The starting design was an antibody Fv set against a head decoration protein from Actinomycetes, lying mainly across the target's loops. The structures were generated by a model and the binding effects predicted by scoring their interfaces, so nothing here was measured.

Target: MTDIGVYETQFQSENLAWDLSSPGVPFTDGGTLDVSLFTQAQHFAKGYIPAGTVLGKKTSTGLLGPYLNTASDGRETAVGILRASVHVIQPNGTQKAKVGCALLKAFAVISVSKLPFTSATAAAGGYIDTAGQADLPTIFFAA

Starting design: VH: QVQLVESGAEVKKPGSSVKVSCKASGGNFSRSTISWVRQAPGRGLEWMGRFLIYNDQPNYAQNFPGRVTITADKSTSTVYMELRSLTSDDTAVYYCARKEKPSMEEVWGQGTMVTVSS VL: AIRMTQSPSTLSASVGDRVTITCRASQTIDDDLAWYQQKPGKAPKLLIYDAEYLASGVPSRFSGSGSGTEFTLTISSLQPDDFATYYCQQYYDPEEHTFGQGTRLEIK

In silico complex, binder last:
Amino acid sequence: MTDIGVYETQFQSENLAWDLSSPGVPFTDGGTLDVSLFTQAQHFAKGYIPAGTVLGKKTSTGLLGPYLNTASDGRETAVGILRASVHVIQPNGTQKAKVGCALLKAFAVISVSKLPFTSATAAAGGYIDTAGQADLPTIFFAA
Amino acid sequence: QVQLVESGAEVKKPGSSVKVSCKASGGNFSRSTISWVRQAPGRGLEWMGRFLIYNDQPNYAQNFPGRVTITADKSTSTVYMELRSLTSDDTAVYYCARKEKPSMEEVWGQGTMVTVSS
Amino acid sequence: AIRMTQSPSTLSASVGDRVTITCRASQTIDDDLAWYQQKPGKAPKLLIYDAEYLASGVPSRFSGSGSGTEFTLTISSLQPDDFATYYCQQYYDPEEHTFGQGTRLEIK
Repeated sequence: MTDIGVYETQFQSENLAWDLSSPGVPFTDGGTLDVSLFTQAQHFAKGYIPAGTVLGKKTSTGLLGPYLNTASDGRETAVGILRASVHVIQPNGTQKAKVGCALLKAFAVISVSKLPFTSATAAAGGYIDTAGQADLPTIFFAA
Repeated sequence: QVQLVESGAEVKKPGSSVKVSCKASGGNFSRSTISWVRQAPGRGLEWMGRFLIYNDQPNYAQNFPGRVTITADKSTSTVYMELRSLTSDDTAVYYCARKEKPSMEEVWGQGTMVTVSS
Repeated sequence: AIRMTQSPSTLSASVGDRVTITCRASQTIDDDLAWYQQKPGKAPKLLIYDAEYLASGVPSRFSGSGSGTEFTLTISSLQPDDFATYYCQQYYDPEEHTFGQGTRLEIK
């Protein structure tokens, strides 16, 4: 459901430089983000979780959060890459609890250097590492 | 079948070090996390740290500042825990435990008794 | 570090009794809690992960519940094999996975 009200209009473009895939080739799937698993300062300082965020699934809920190899709740296994940015802070300042999303699961070609997060910028996860690449064997990670 | 086998019992003097091995078999060693947990006689379980094999990185409990080193040898599928500057308070059984993602299940070693006495 | 406190420290019960052991965290740990059973001279055995899910081979008389800061382990009808020490462990903190101090379950 989209909220209706008076808002300032803001235009922004997706940064999809990390996606080197041929159009129409990658397999995508739907999922639900649990926004409480993300950190505002690290993951959505601008009000959205950016496309290219690496996702893991919390086993107890089946909901998606940032992939983090040091997690122990199921998010230590990468399950896909966020296909499009997801707004999680509404124009009136409220944070959504859960948000639907699409994720790349297979047959994608990804530029690692152009992904939105690194271990230095997002210690709480959402970046790719060699363990996460091994979790996604049907995705090609270009050096 | 996934198994963990620890090295044999050790008797050590105060001030020395001990290095306990934990050899893994079965499963995918690289996808595993090996944790170390100790238990003094008649006492509870104490988490010491863990090693993430794929990332070649340990994490250590705050109660062992600078005293614990955990390493792995991928060629032998073996994880080592070294505890330095031993005191009699370090007398305990030392367990290793293995979790292999994506499973939430764990496999435990048999435990290694380390006795520290003068 | 997140402190885990179990109660009671010791519990006496008879075969067939229903027992409940509690574990409290010093801060929220969501549902990132495991329960372990340990018998003398043996390694701990995982019973429950993620607060409520039974590990492989664990009898259905064991159940777990809770989230946030308070968690319970329940054994619906004690069997002789269930007299042991029980530990909770949090793994919410990716850098330190603390245990509770333990609850010893004894024959009354």

Numbering is sequential along each chain; H: and L: mark the antibody's heavy and light chains, and unprefixed residues are the target's.

The heavy chain met acidic residues, with H:Lys99 pairing with Glu76, and H:Arg31 and H:Lys101 with the helical Asp135. CDR-H2 covered Asn69, Thr70 and the surface around Ala131. On the light chain, L:Asp31 and L:Asp32 paired with Lys58, CDR-L2 met Thr59 and Ser60, and CDR-L3 rested on Thr70 and Ser72.

## Variant 1

H:R31M/H:K99L/L:D30Y was predicted to bind far more weakly than the start and could not be placed reliably. H:Arg31 and H:Lys99 had formed salt bridges with Asp135 and Glu76, whereas L:Asp30 only grazed Lys58. Putting hydrophobic side chains opposite those carboxylates was a plausible cause, though no mutation was isolated.

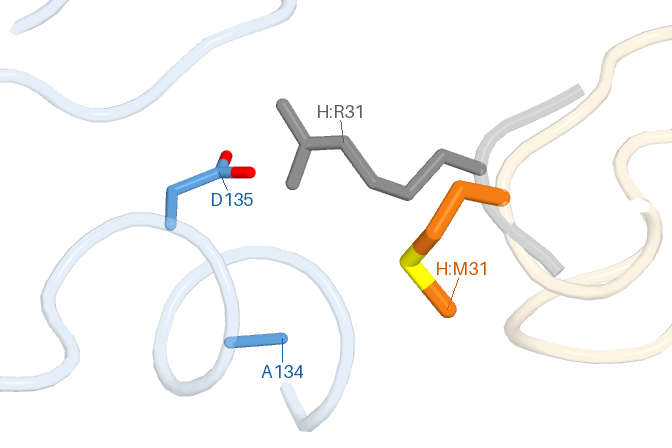
H:R31M near Ala134 and Asp135, laid onto the earlier pose, with the old side chain gray, the new one orange and target residues blue. Dashes in these pictures mark polar contacts in a single prediction; the description keeps to bonds found in a majority of the models.

## Variant 2

With L:D32L/L:Y91D, the modelled interface deteriorated sharply, leaving no dependable pose. Leucine could not keep the salt bridge from L:Asp32 to Lys58. Meanwhile, the ring of L:Tyr91, which had packed on Ser72, gave way to a small acid, perhaps unwelcome so near Asp73.

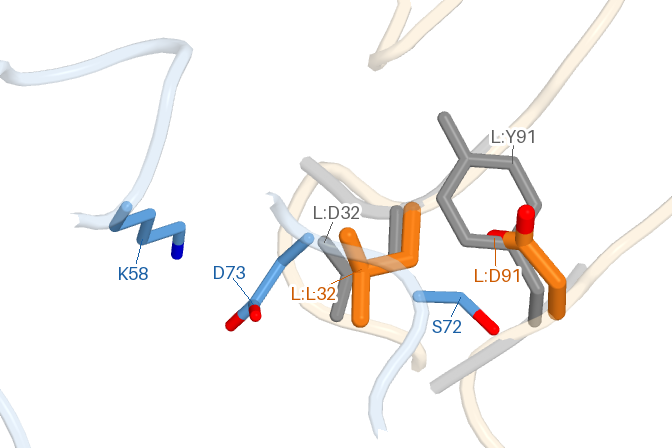
L:D32L/L:Y91D with Lys58, Ser72 and Asp73.

## Variant 3

H:K99R/H:K101R, both in CDR-H3, was far inferior by the score, and its placement was uncertain. H:Lys99 had bonded to Glu76 and the Ser72 backbone, and H:Lys101 to Asn69, Asp135 and the Glu76 backbone. Both charges were preserved, so the difficulty may have been arginine's larger, flatter tip.

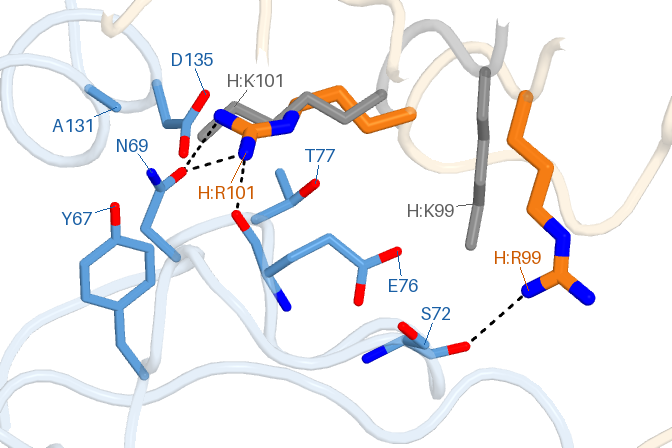
H:K99R/H:K101R among Asn69, Ser72, Glu76 and Asp135.

## Variant 4

H:K99R alone was predicted to impair binding severely, again without a trustworthy pose. In the starting design, then, exchanging the lysine that reached Ser72 and Glu76 was enough to unsettle the model. This left the effect of H:K101R unknown.

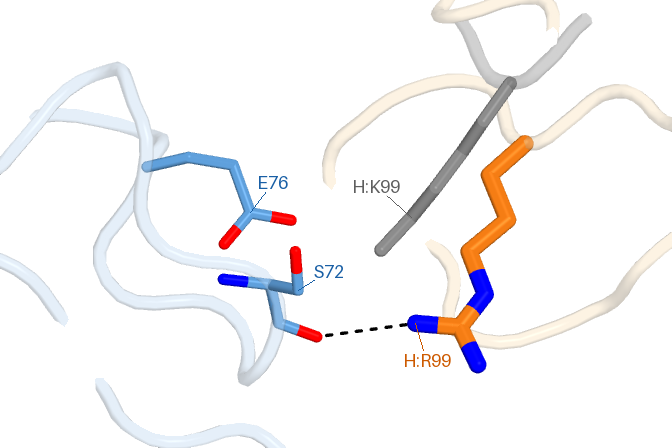
H:K99R beside Ser72 and Glu76.

## Variant 5

H:N28D/L:P94D was predicted to bind more tightly and became the best design so far. Neither residue at H:28 made a lasting contact with the target. In CDR-L3, L:Asp94 packed on Thr70 as the proline had, and elsewhere H:Met104 came to rest on Thr59. Replacing proline may have let the loop settle differently, but the two mutations shared the credit.

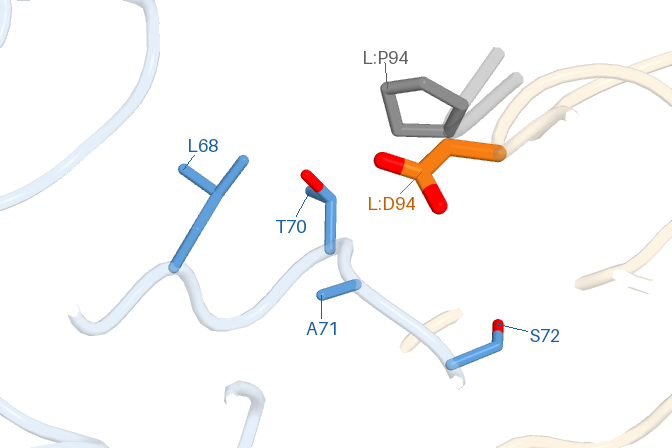
L:P94D near Leu68, Thr70, Ala71 and Ser72.

## Variant 6

The modelled interface improved again with H:Q57K/L:D32Y/L:A55M, and all three mutations were carried forward. H:57 still only brushed Thr70, and L:55 remained out of steady contact. The visible change was in CDR-L1, where L:Asp32 had paired with Lys58 at the price of sitting near the like-charged Asp73. L:Tyr32 packed on both and hydrogen-bonded to Asp73.

Nearby, L:Tyr49 gained packing on Ser60, and L:Asp50 moved its hydrogen bond from Thr59 to Ser60. L:Asp31 lost its bond to Ser60, and L:Asp30 a salt bridge it had acquired with Lys58. Trading repulsion for a hydrogen bond was an attractive explanation, although the tyrosine was not tested alone.

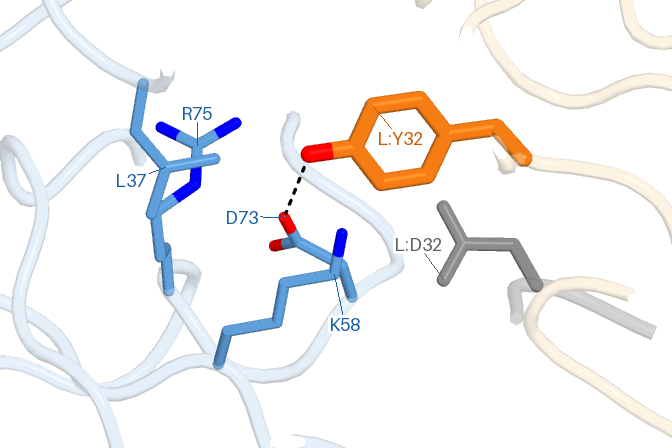
L:D32Y with Leu37, Lys58, Asp73 and Arg75.

## Variant 7

L:E52A left predicted binding essentially unchanged and was not kept. This CDR-L2 position had no persistent target contact as either residue. Over on the heavy chain, H:Tyr54 shifted from Thr130 and Ala134 toward Asn69, with no evident net benefit.

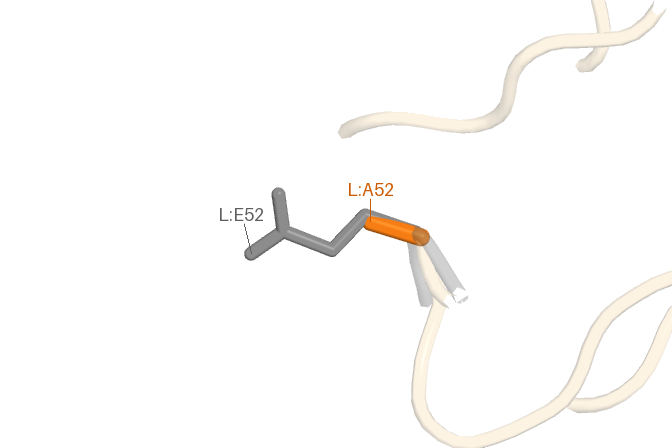
L:E52A, with no target residue close enough to be drawn.

## Variant 8

L:D94Y was inferior by the score. In the best design so far, L:Asp94 now hydrogen-bonded to Thr70 as well as packing on it. Tyrosine kept only the packing, and a new bond from L:Tyr32 to Arg75 did not make up the difference. A short hydrogen-bond acceptor seemed to suit the threonine better than a bulky ring.

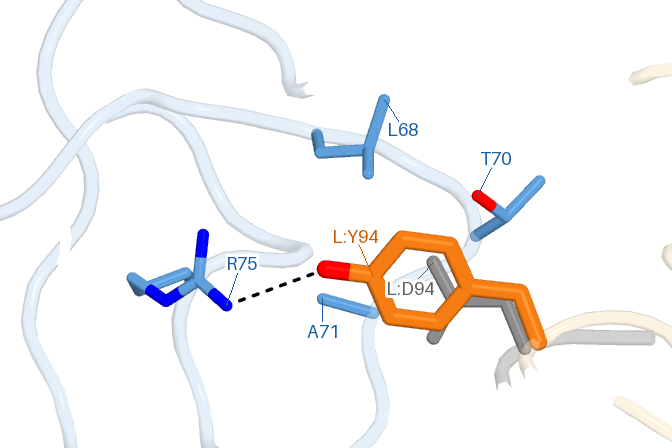
L:D94Y near Leu68, Thr70, Ala71 and Arg75.

## Variant 9

For H:K99Q, the model predicted much weaker binding and found no convincing pose. By this stage H:Lys99 bonded to the Ser72 backbone but no longer formed a salt bridge with Glu76. Glutamine can also donate hydrogen bonds, which suggested that charge or reach mattered beside this acidic loop.

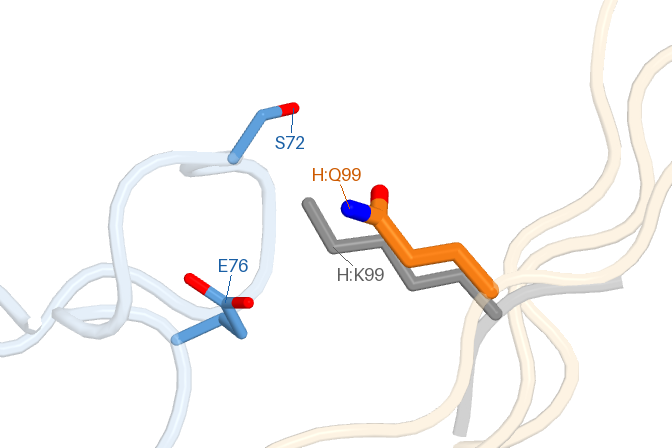
H:K99Q near Ser72 and Glu76, laid onto the earlier pose.

## Variant 10

H:K99G/H:K101R made the modelled interface deteriorate badly, and the complex lost its defined arrangement. Glycine removed the side chain reaching Ser72 and may have loosened CDR-H3. Arginine replaced the lysine linking Asn69, Glu76 and Asp135. Given the result with glutamine, the change at H:99 might have sufficed.

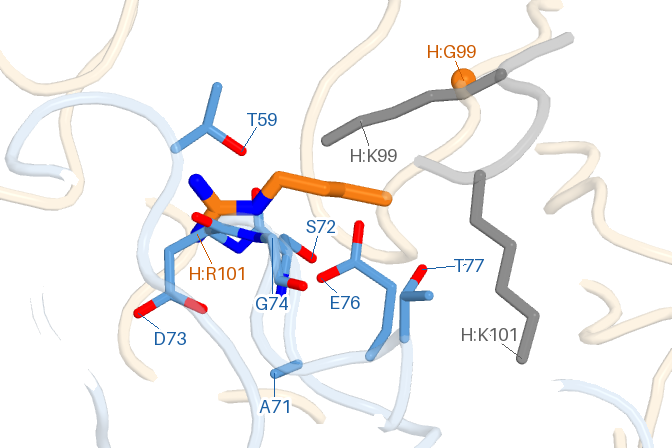
H:K99G/H:K101R along the loop from Ala71 to Thr77, laid onto the earlier pose.

## Variant 11

H:R31L/H:L52F was predicted to bind far more weakly, with no reliable docking. Leucine could not replace the salt bridge from H:Arg31 to Asp135, while phenylalanine may have crowded Thr70, where H:Leu52 had packed. Both variants that removed H:Arg31 fared badly, but each carried other mutations.

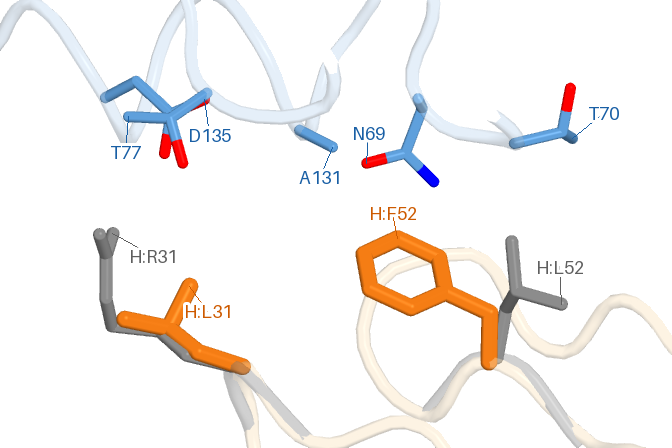
H:R31L/H:L52F near Asn69, Thr70 and Asp135, laid onto the earlier pose.

## Variant 12

H:Y54R/L:Y32R was about level by the score, so the tyrosines stayed. H:Arg54 retained packing on Ala131 and Ala134 but lost Thr130. L:Arg32 formed a salt bridge with Asp73, yet gave up the packing on Lys58 and brought its charge close to both Lys58 and Arg75. Attraction and repulsion may have cancelled on this mixed patch.

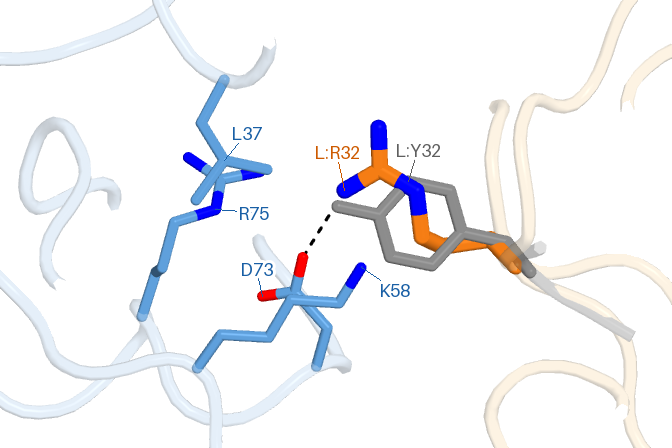
L:Y32R with Leu37, Lys58, Asp73 and Arg75.

## Variant 13

L:D31A/L:Y32F was predicted to impair binding greatly and yielded no credible pose. Alanine removed the carboxylate pairing with Lys58, and phenylalanine lacked the hydroxyl for bonding to Asp73. Keeping the ring was not enough, apparently because these charged residues needed polar partners, though the two losses could not be separated.

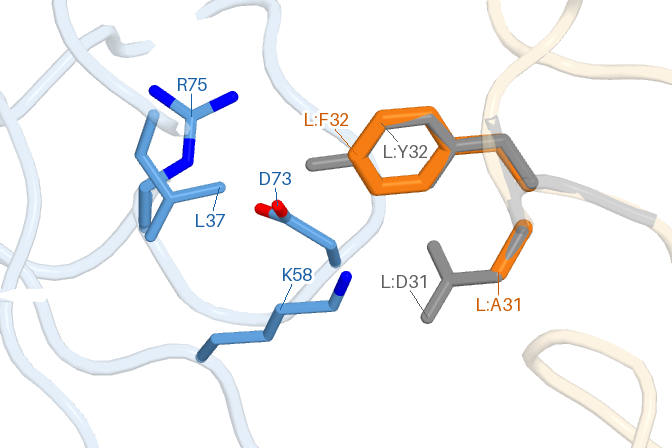
L:D31A/L:Y32F near Lys58, Asp73 and Arg75, laid onto the earlier pose.

## Variant 14

With H:Y54L/H:P102Q/L:D94V, the design was predicted to bind more weakly. H:Leu54 touched Ala131 alone, where tyrosine had also covered Thr130 and Ala134. L:Val94 packed on Thr70 without the hydrogen bond, echoing L:D94Y. H:Gln102 kept the proline's packing on Thr77 and added a backbone hydrogen bond to it, but the losses presumably outweighed this.

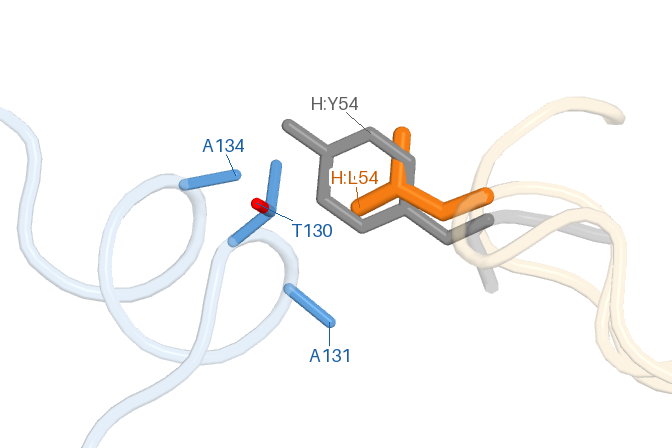
H:Y54L with Thr130, Ala131 and Ala134.

## Variant 15

H:K99R, now made on the best design so far, improved the modelled interface and was kept. The arginine itself scarcely reached Ser72, giving up the lysine's backbone bond. Instead H:Arg50 hydrogen-bonded to Ser72, and H:Tyr54 left Thr130 and Ala134 to pack on Asn69 and bond to its backbone.

That tyrosine shift had brought no gain with L:E52A, and the contacts did not fully explain this result. The same mutation had been very damaging in the starting design, so the intervening changes presumably allowed the arginine to be accommodated.

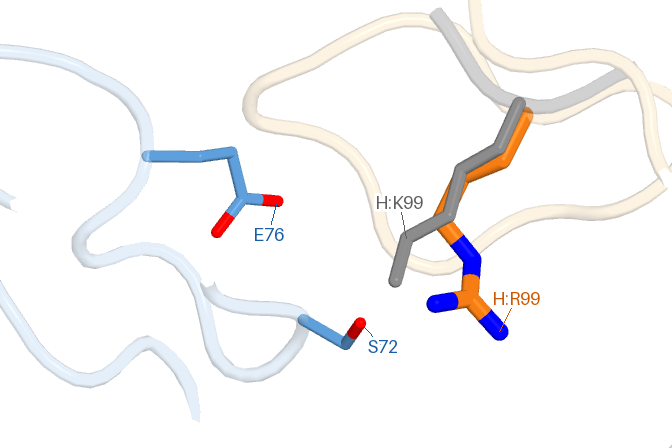
H:K99R beside Ser72 and Glu76.

## The resulting design

The best design overall carried H:N28D/H:Q57K/H:K99R/L:D32Y/L:A55M/L:P94D. It was predicted to bind far more tightly than the start, with a confidently modelled interface.

Final design: VH: QVQLVESGAEVKKPGSSVKVSCKASGGDFSRSTISWVRQAPGRGLEWMGRFLIYNDKPNYAQNFPGRVTITADKSTSTVYMELRSLTSDDTAVYYCARREKPSMEEVWGQGTMVTVSS VL: AIRMTQSPSTLSASVGDRVTITCRASQTIDDYLAWYQQKPGKAPKLLIYDAEYLMSGVPSRFSGSGSGTEFTLTISSLQPDDFATYYCQQYYDDEEHTFGQGTRLEIK

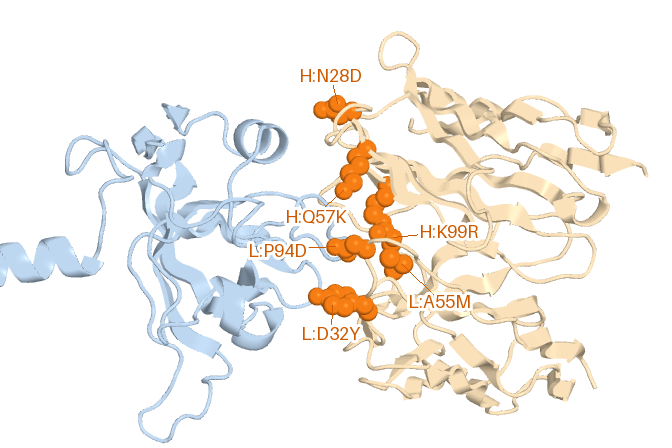
The final complex, with the target pale blue, the binder pale orange and the side chains that differ from the start as orange spheres.

The predictions favored positive residues facing the target's acidic side, with H:Arg31 at Asp135 and H:Lys101 between Glu76 and Asp135, although neither was mutated alone. H:99 appeared to need a long, positive side chain, with lysine or arginine preferred according to the surrounding sequence. At the mixed patch of Lys58 and Asp73, they favored an acid at L:31 beside tyrosine at L:32, which offered packing and a hydrogen bond without a competing charge.

Thr70 was best served by a short acceptor, L:Asp94, alongside H:Arg50 and H:Leu52. Tyrosines supplied much of the remaining packing: H:Tyr54 on Asn69 and Ala131, L:Tyr91 on Ser72, and L:Tyr49 and L:Tyr53 on Ser60. The predictions argued against hydrophobic replacements for the partners of charged target residues, against neutral residues at H:99, and against giving up the hydrogen bond from L:94 to Thr70.